Nanobody variants against an ArsC family protein

Target, an ArsC family protein from Cardiobacterium: MKLYGIPTCDSVRKARRILDQRGAHYQYIDLRQNPPDDALLRDWFARFGSALVNKRSTTYREHKAAVLAAEAAGDDALIALLHKYPTLIKRPVISRDDDVWLGLNVPPLQSP

Starting nanobody, numbered sequentially along the chain: EVQLVESGGGVVQPGGSLRLSCAASGFTSVPLRMYWYRQAAGIERELIASIAISGKAEYVDSVKGRFTISRDNSENTMYLQMNSLRAEDTGLYYCTAIHARFLPTGMGARLYWGQGTLVTVSS

Backbone model:
Amino acid sequence: MKLYGIPTCDSVRKARRILDQRGAHYQYIDLRQNPPDDALLRDWFARFGSALVNKRSTTYREHKAAVLAAEAAGDDALIALLHKYPTLIKRPVISRDDDVWLGLNVPPLQSP
Amino acid sequence: EVQLVESGGGVVQPGGSLRLSCAASGFTSVPLRMYWYRQAAGIERELIASIAISGKAEYVDSVKGRFTISRDNSENTMYLQMNSLRAEDTGLYYCTAIHARFLPTGMGARLYWGQGTLVTVSS
Repeated sequence: MKLYGIPTCDSVRKARRILDQRGAHYQYIDLRQNPPDDALLRDWFARFGSALVNKRSTTYREHKAAVLAAEAAGDDALIALLHKYPTLIKRPVISRDDDVWLGLNVPPLQSP
Repeated sequence: EVQLVESGGGVVQPGGSLRLSCAASGFTSVPLRMYWYRQAAGIERELIASIAISGKAEYVDSVKGRFTISRDNSENTMYLQMNSLRAEDTGLYYCTAIHARFLPTGMGARLYWGQGTLVTVSS
């Protein structure tokens, strides 16, 4: 199981705390230090589309015009913007086998 | 539930053609993207083509110009037209699609796999 996020993000800290308290085994991946490659971003975008964009982030507010232009220009433009600004990616992202989850209210973080 | 059923596989001579079909059922909405994978004996599954809901297609280099992916969103069906077949195209061909759901607890997306249809290219 992999958990992707930004270490200073409250939602990511909460997700890590839940998994750590449960004794779950997972790999934590920092989106700034180890940004997803193009294939991985395209997989996430195929799953979630524009829902992958964190519209509540400071990065979104600072680059809103660029995000709106990229959305109008198409998927390749938006994916390129996510490469440039990984903090636009909604977090946490959790992957296990064929499953990918986005956010906190997701099965891997719920009580068994 | 969610199912993907491939058909159209068979035995064909080199240079021949086949048309594969994939019928999707149990999806709550039309899949945003569908994929064809193939697996030759002793090799990992490889992506060969994909198609978006818009009809935009992408191919790996080894099949470009020979294979054509298409979809009919009204029938929830995907196709793979395979022309100029070669012995190296022999393998098990899988249809895949992503099913994304808004869960009571959040958002998730799973990649689903069909059982595969066998393509054999031999003289």

All structures and binding outcomes here are computed predictions, with no experimental measurements behind them.

1. When introduced into the starting binder, I98L+L111H is predicted to impair binding. In the binder's CDR3, I98 rests against target A46 and R47, while L111 lies against target D98 and shares a backbone hydrogen bond with it. The variant cannot be placed reliably on the target, and either mutation could be responsible. The start remains the running best.

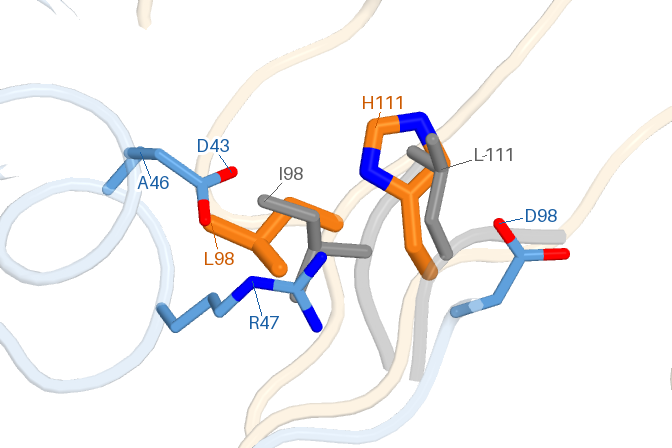
I98L+L111H overlaid on the earlier pose near target D43, A46, R47 and D98, with old side chains gray, new ones orange and target residues blue. Only one of the repeated predictions is pictured each time, with dashes for its possible hydrogen bonds; the text follows the consensus of the predictions, so the two can differ.

2. It seems from the predictions that R33W+T105M+G108L binds about as strongly as the running best. W33 in CDR1 sits more fully against target A46, and L108 reaches target D99 and W101. M105 trades a hydrogen bond to the backbone of target N105 for one to target L104. The added packing brings no net gain, and the mutations are not kept.

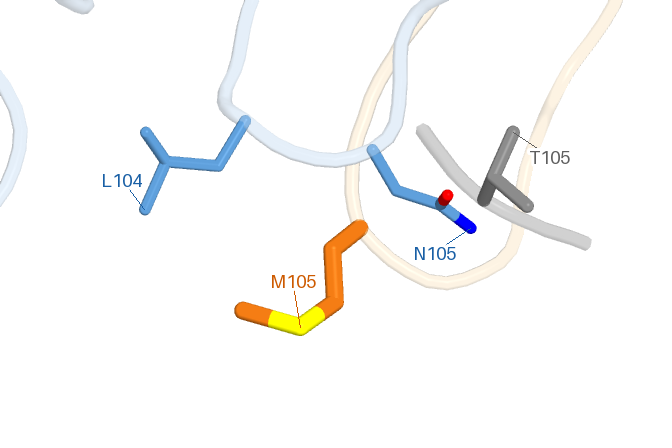
T105M beside target L104 and N105, with the old binder overlaid on the new pose.

3. Next to the running best, T105H+G106T+G108V is predicted to bind far worse. Binder T105 and G106 both hydrogen-bond to the backbone of target N105. Replacing two glycines with beta-branched residues may prevent the loop from adopting that shape, although there is no dependable model of the variant complex to confirm it.

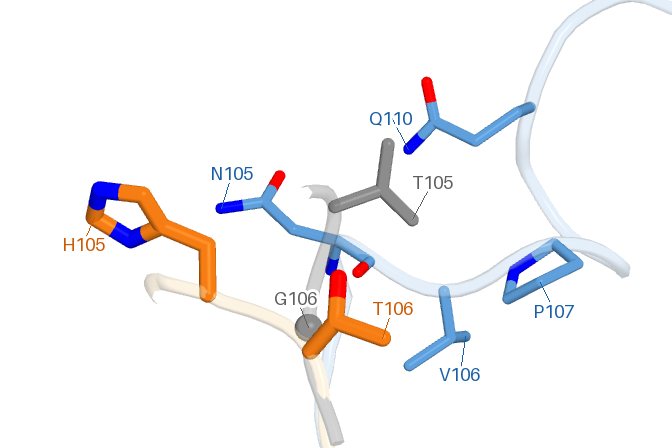
T105H+G106T overlaid on the earlier pose near target N105, V106 and P107.

4. The predicted affinity of A109L+L111F shows a steep decline from the running best. Binder A109 nestles against target R47 and F48, and its backbone hydrogen-bonds to target R47 and V100. Leucine may be too large for that spot, but the new contacts are unresolved and L111F could also contribute.

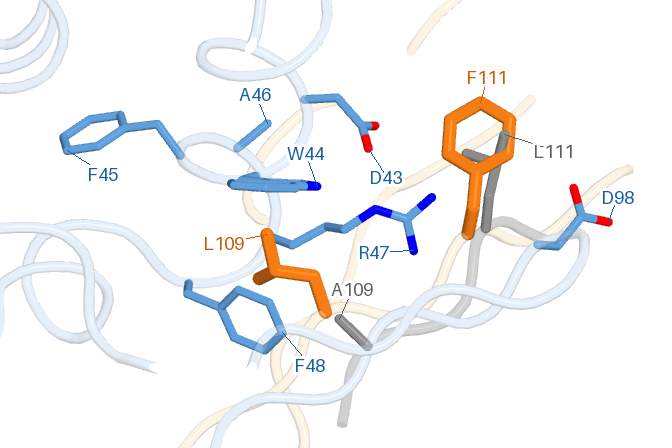
A109L+L111F overlaid on the earlier pose near target R47, F48 and D98.

5. With M107I+G108A, the binder ranks above the running best in predicted binding, and both mutations carry forward. I107 gives up methionine's contact with target A51 but still packs against target F48 and L102 and keeps the backbone bond to the latter. A108 only grazes target V100 and W101. The contacts do not explain the gain, though a less flexible loop might.

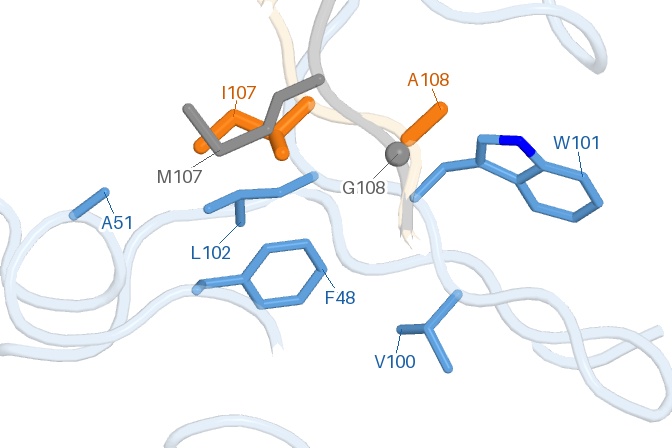
M107I+G108A with target F48, A51, V100, W101 and L102.

6. Introducing I98L+G106S is predicted to impair binding severely, and leaves no trustworthy bound structure. Binder G106 lightly touches target L102, G103, N105 and V106, where even serine might crowd the loop. I98L also appears in variant 1, so altered packing against target A46 and R47 is another candidate.

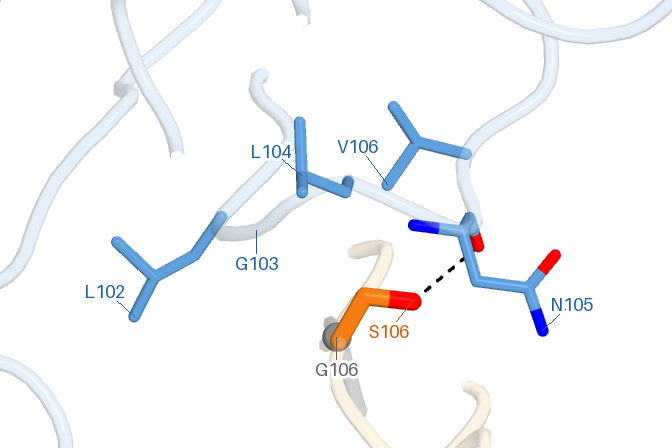
G106S beside the target loop from L102 to V106.

7. It seems that P104I+T105H+A109Q binds much less strongly than the running best in the modelling. Binder P104 and T105 only brush the target loop around N105, whereas A109 is closely engaged with target R47, F48 and V100. Crowding by glutamine would fit variant 4, but the new placement is uncertain and the mutations are not separated.

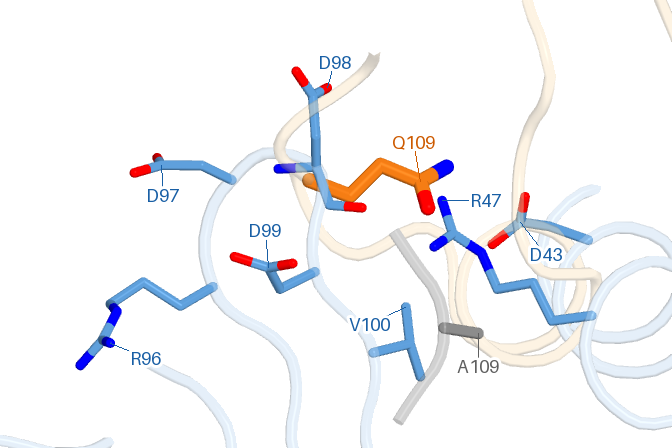
A109Q overlaid on the earlier pose near target R47, D98, D99 and V100.

8. Compared with the running best, A108L+R110N is expected to bind far worse, with no clear binding mode. Binder R110 lies against target D98 and D99 and forms a salt bridge with the latter, which neutral asparagine cannot replace. Leucine at 108 is tolerated in variant 2, albeit with different neighbours, so R110N is the likelier cause.

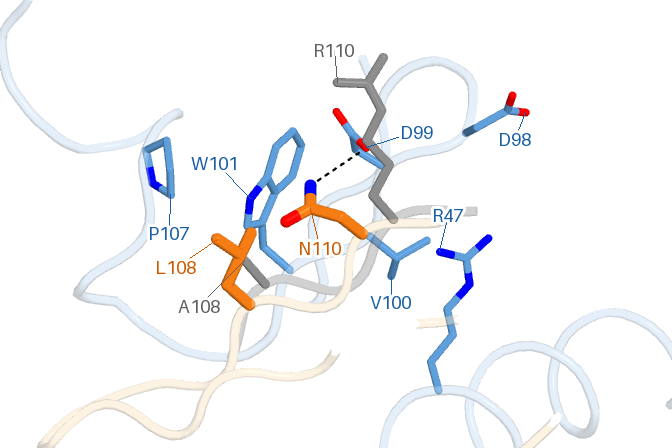
A108L+R110N with target D98, D99, V100 and W101.

9. For R110L, computed affinity drops sharply from the running best. This single mutation isolates position 110. The variant has no reliable placement, but leucine cannot form the salt bridge with target D99, which suggests that a hydrophobic side chain is a poor substitute on this acidic patch.

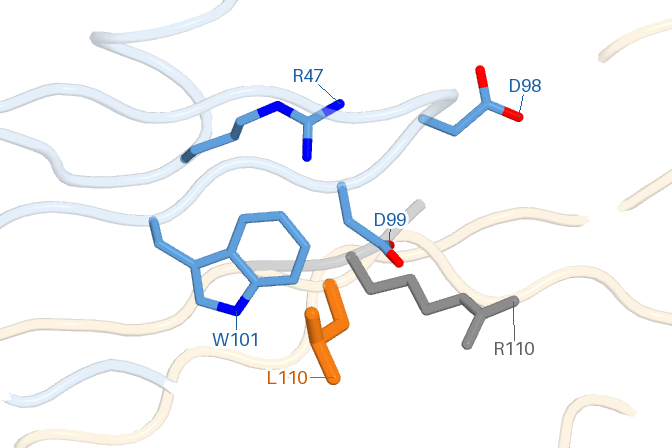
R110L with target R47, D98, D99 and W101.

10. With R101T+L111F, predicted binding falls far below the running best. Binder R101 makes only glancing contact with target P107, while L111 is seated against target D98. L111F also features in variant 4, so the rigid ring may fit badly, though without a credible complex R101T cannot be excluded.

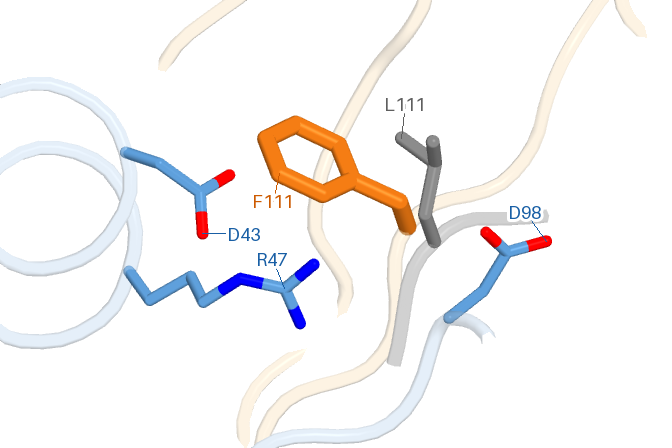
L111F with target D43, R47 and D98.

11. When introduced into this binder, T105G greatly improves predicted binding and gives the new running best. Before the mutation, T105 only skims target residues L102 to N105. G105 makes backbone hydrogen bonds with target L104 and N105. Removing the side chain probably lets the two backbones approach and align.

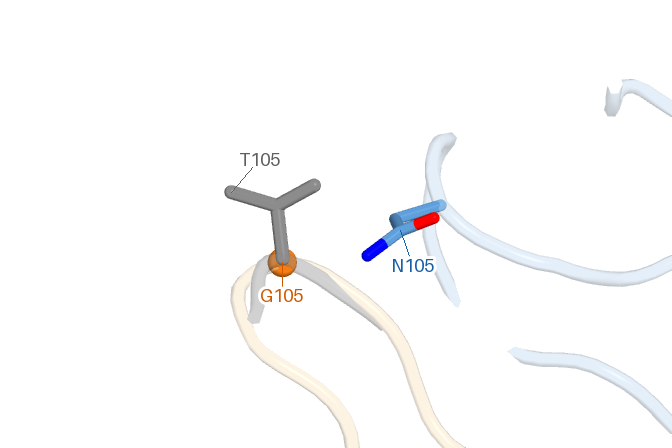
T105G beside target N105.

12. The A100S+G106Q+L111P variant seems, by prediction, to bind much less strongly than the running best. Proline lacks an amide hydrogen and restricts the backbone, so it may disrupt the pairing of binder position 111 with target D98. Glutamine adds bulk at 106, and A100S alters a faint contact with target R47. No convincing complex emerges to distinguish these effects.

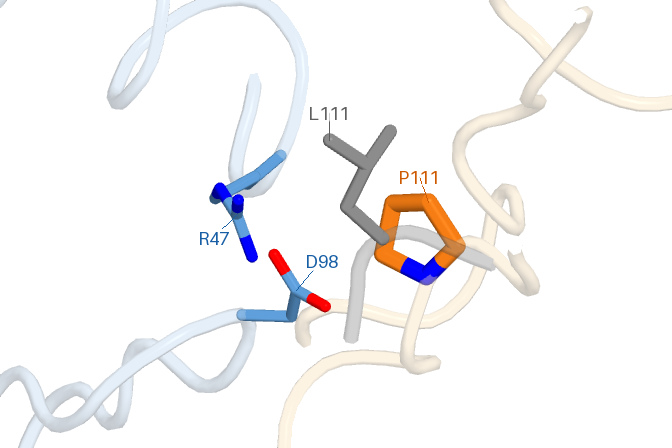
L111P overlaid on the earlier pose near target R47 and D98.

13. Next to the running best, L103I+G105T+L111G is modelled as binding far worse, and its position on the target is unclear. G105T reverses variant 11, probably sacrificing the backbone bonds to target L104 and N105. L111G also removes the side chain lying against target D98, while L103I changes a residue with little target contact.

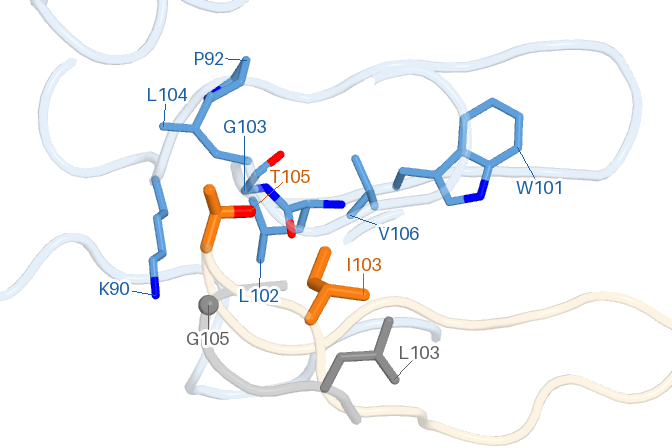
L103I+G105T overlaid on the earlier pose near target L102, G103, L104 and V106.

14. Predicted affinity for G105W+R110D declines heavily from the running best. The new contacts cannot be assigned, but both mutations look unfavorable. Tryptophan puts a large ring where glycine pairs with the target backbone, and aspartate brings a negative charge to the position facing target D98 and D99.

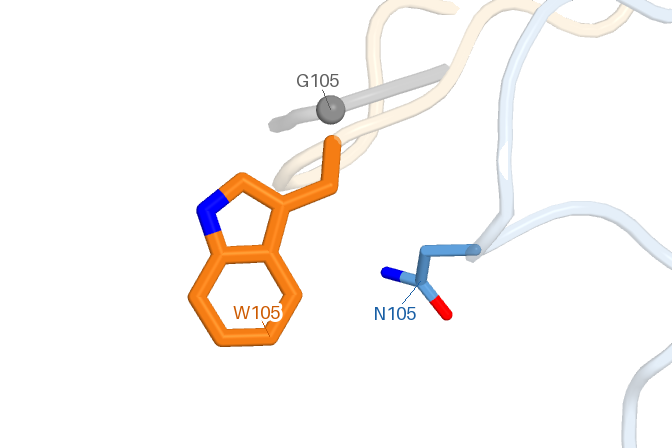
G105W beside target N105.

15. With E58L+G106L+L111D, the binder is expected to rank far below the running best, and its bound geometry is unresolved. Binder E58 in CDR2 has no consistent target contact to lose. More plausibly, leucine at 106 crowds the target loop, or aspartate at 111 repels target D98.

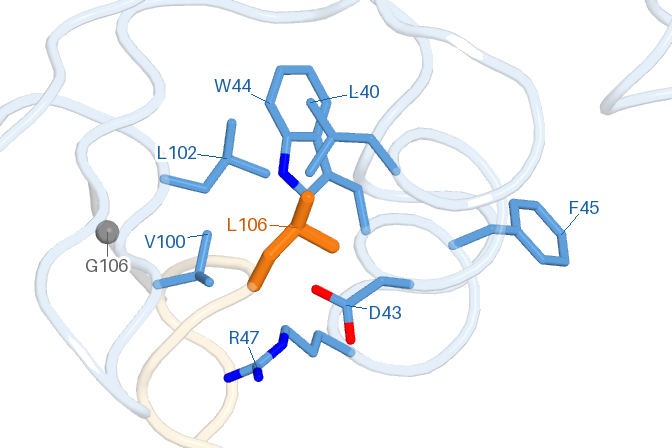
G106L overlaid on the earlier pose, with target W44, R47, V100 and L102.

16. Introducing L111K has essentially no effect on predicted binding, and it is not kept. Lysine preserves the packing and backbone bond with target D98 and adds a salt bridge to target D43. It also comes close to the positive target R47, so attraction and repulsion may cancel.

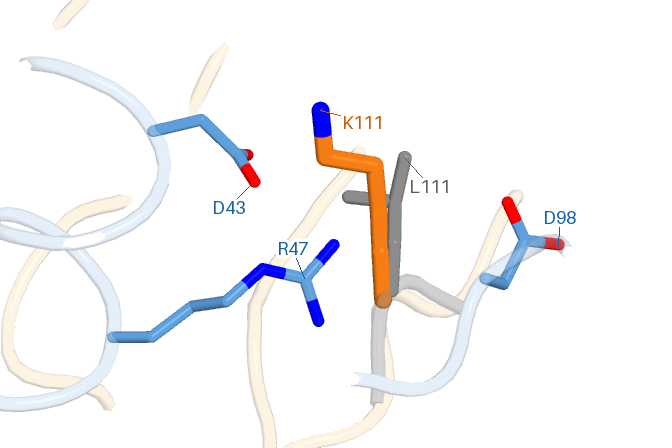
L111K with target D43, R47 and D98.

17. It seems from the modelling that R33Y+I98R+L111R binds more strongly than the running best, which it replaces. Y33 settles against target A46 and hydrogen-bonds to target D75. Binder R98 loses contact with target A46 but gains a salt bridge to target D43, staying against target R47 despite their like charges. R111 keeps leucine's contacts with target D98 and adds a salt bridge, while binder W113 loses its hydrogen bond to that residue. Better charge pairing may explain the gain, but no mutation can be credited alone.

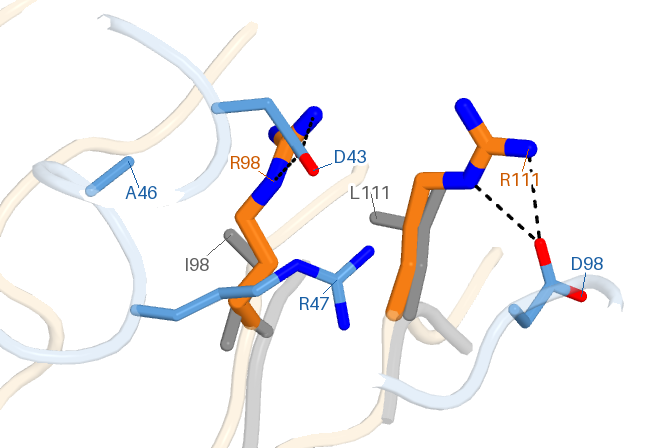
I98R+L111R with target D43, A46, R47 and D98.

18. Against the running best, L32Y is predicted to bind worse and is not kept. In CDR1, L32 lightly touches target F45, A46, F48 and G49, whereas tyrosine presses more firmly on target A46 and G49. These contacts do not explain the loss.

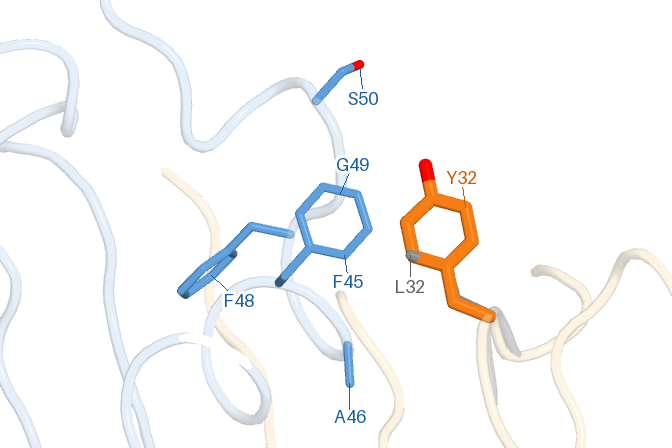
L32Y with target F45, A46, F48 and G49.

The overall best is variant 17, which carries R33Y+I98R+T105G+M107I+G108A+L111R relative to the start. It is predicted to bind far better than the start, and its interface is modelled with confidence.

Final sequence: EVQLVESGGGVVQPGGSLRLSCAASGFTSVPLYMYWYRQAAGIERELIASIAISGKAEYVDSVKGRFTISRDNSENTMYLQMNSLRAEDTGLYYCTARHARFLPGGIAARRYWGQGTLVTVSS

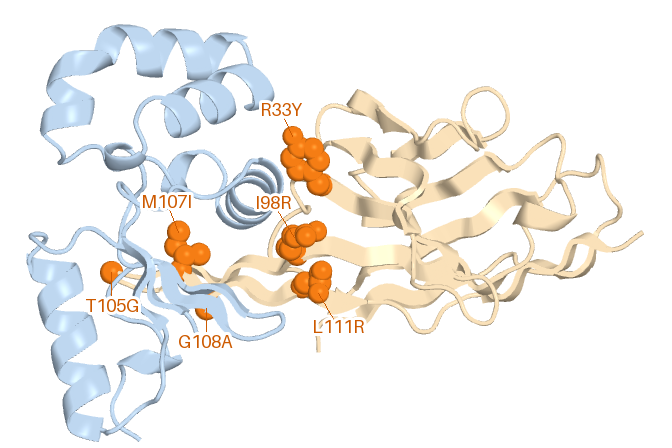
The final complex, with the target pale blue, the binder pale orange and side chains that differ from the start as orange spheres.

The predictions favor a CDR3 that pairs backbone to backbone with the target: binder 105 with target L104 and N105, 107 with target L102, 109 with target V100, and 111 with target D98. The preferred side chains are glycine at 105 and 106, a hydrophobic residue at 107 against target F48 and L102 (isoleucine, tested together with A108), and alanine at 109. Support for G105 is direct, while that for G106 and A109 comes only from combined mutations.

Around that stretch, the predictions favor positive binder residues facing the target's acids, most clearly R110 against target D99. Binder K56, R98 and R111 pair with target D76, D43 and D98 respectively, and Y33 offers a hydrogen bond to target D75. They disfavor losing the charge at 110, enlarging 105, 106 or 109, and placing tyrosine at 32. Position 111 accepts leucine, lysine or arginine, whereas every combination with histidine, phenylalanine, proline, glycine or aspartate there ranks lower.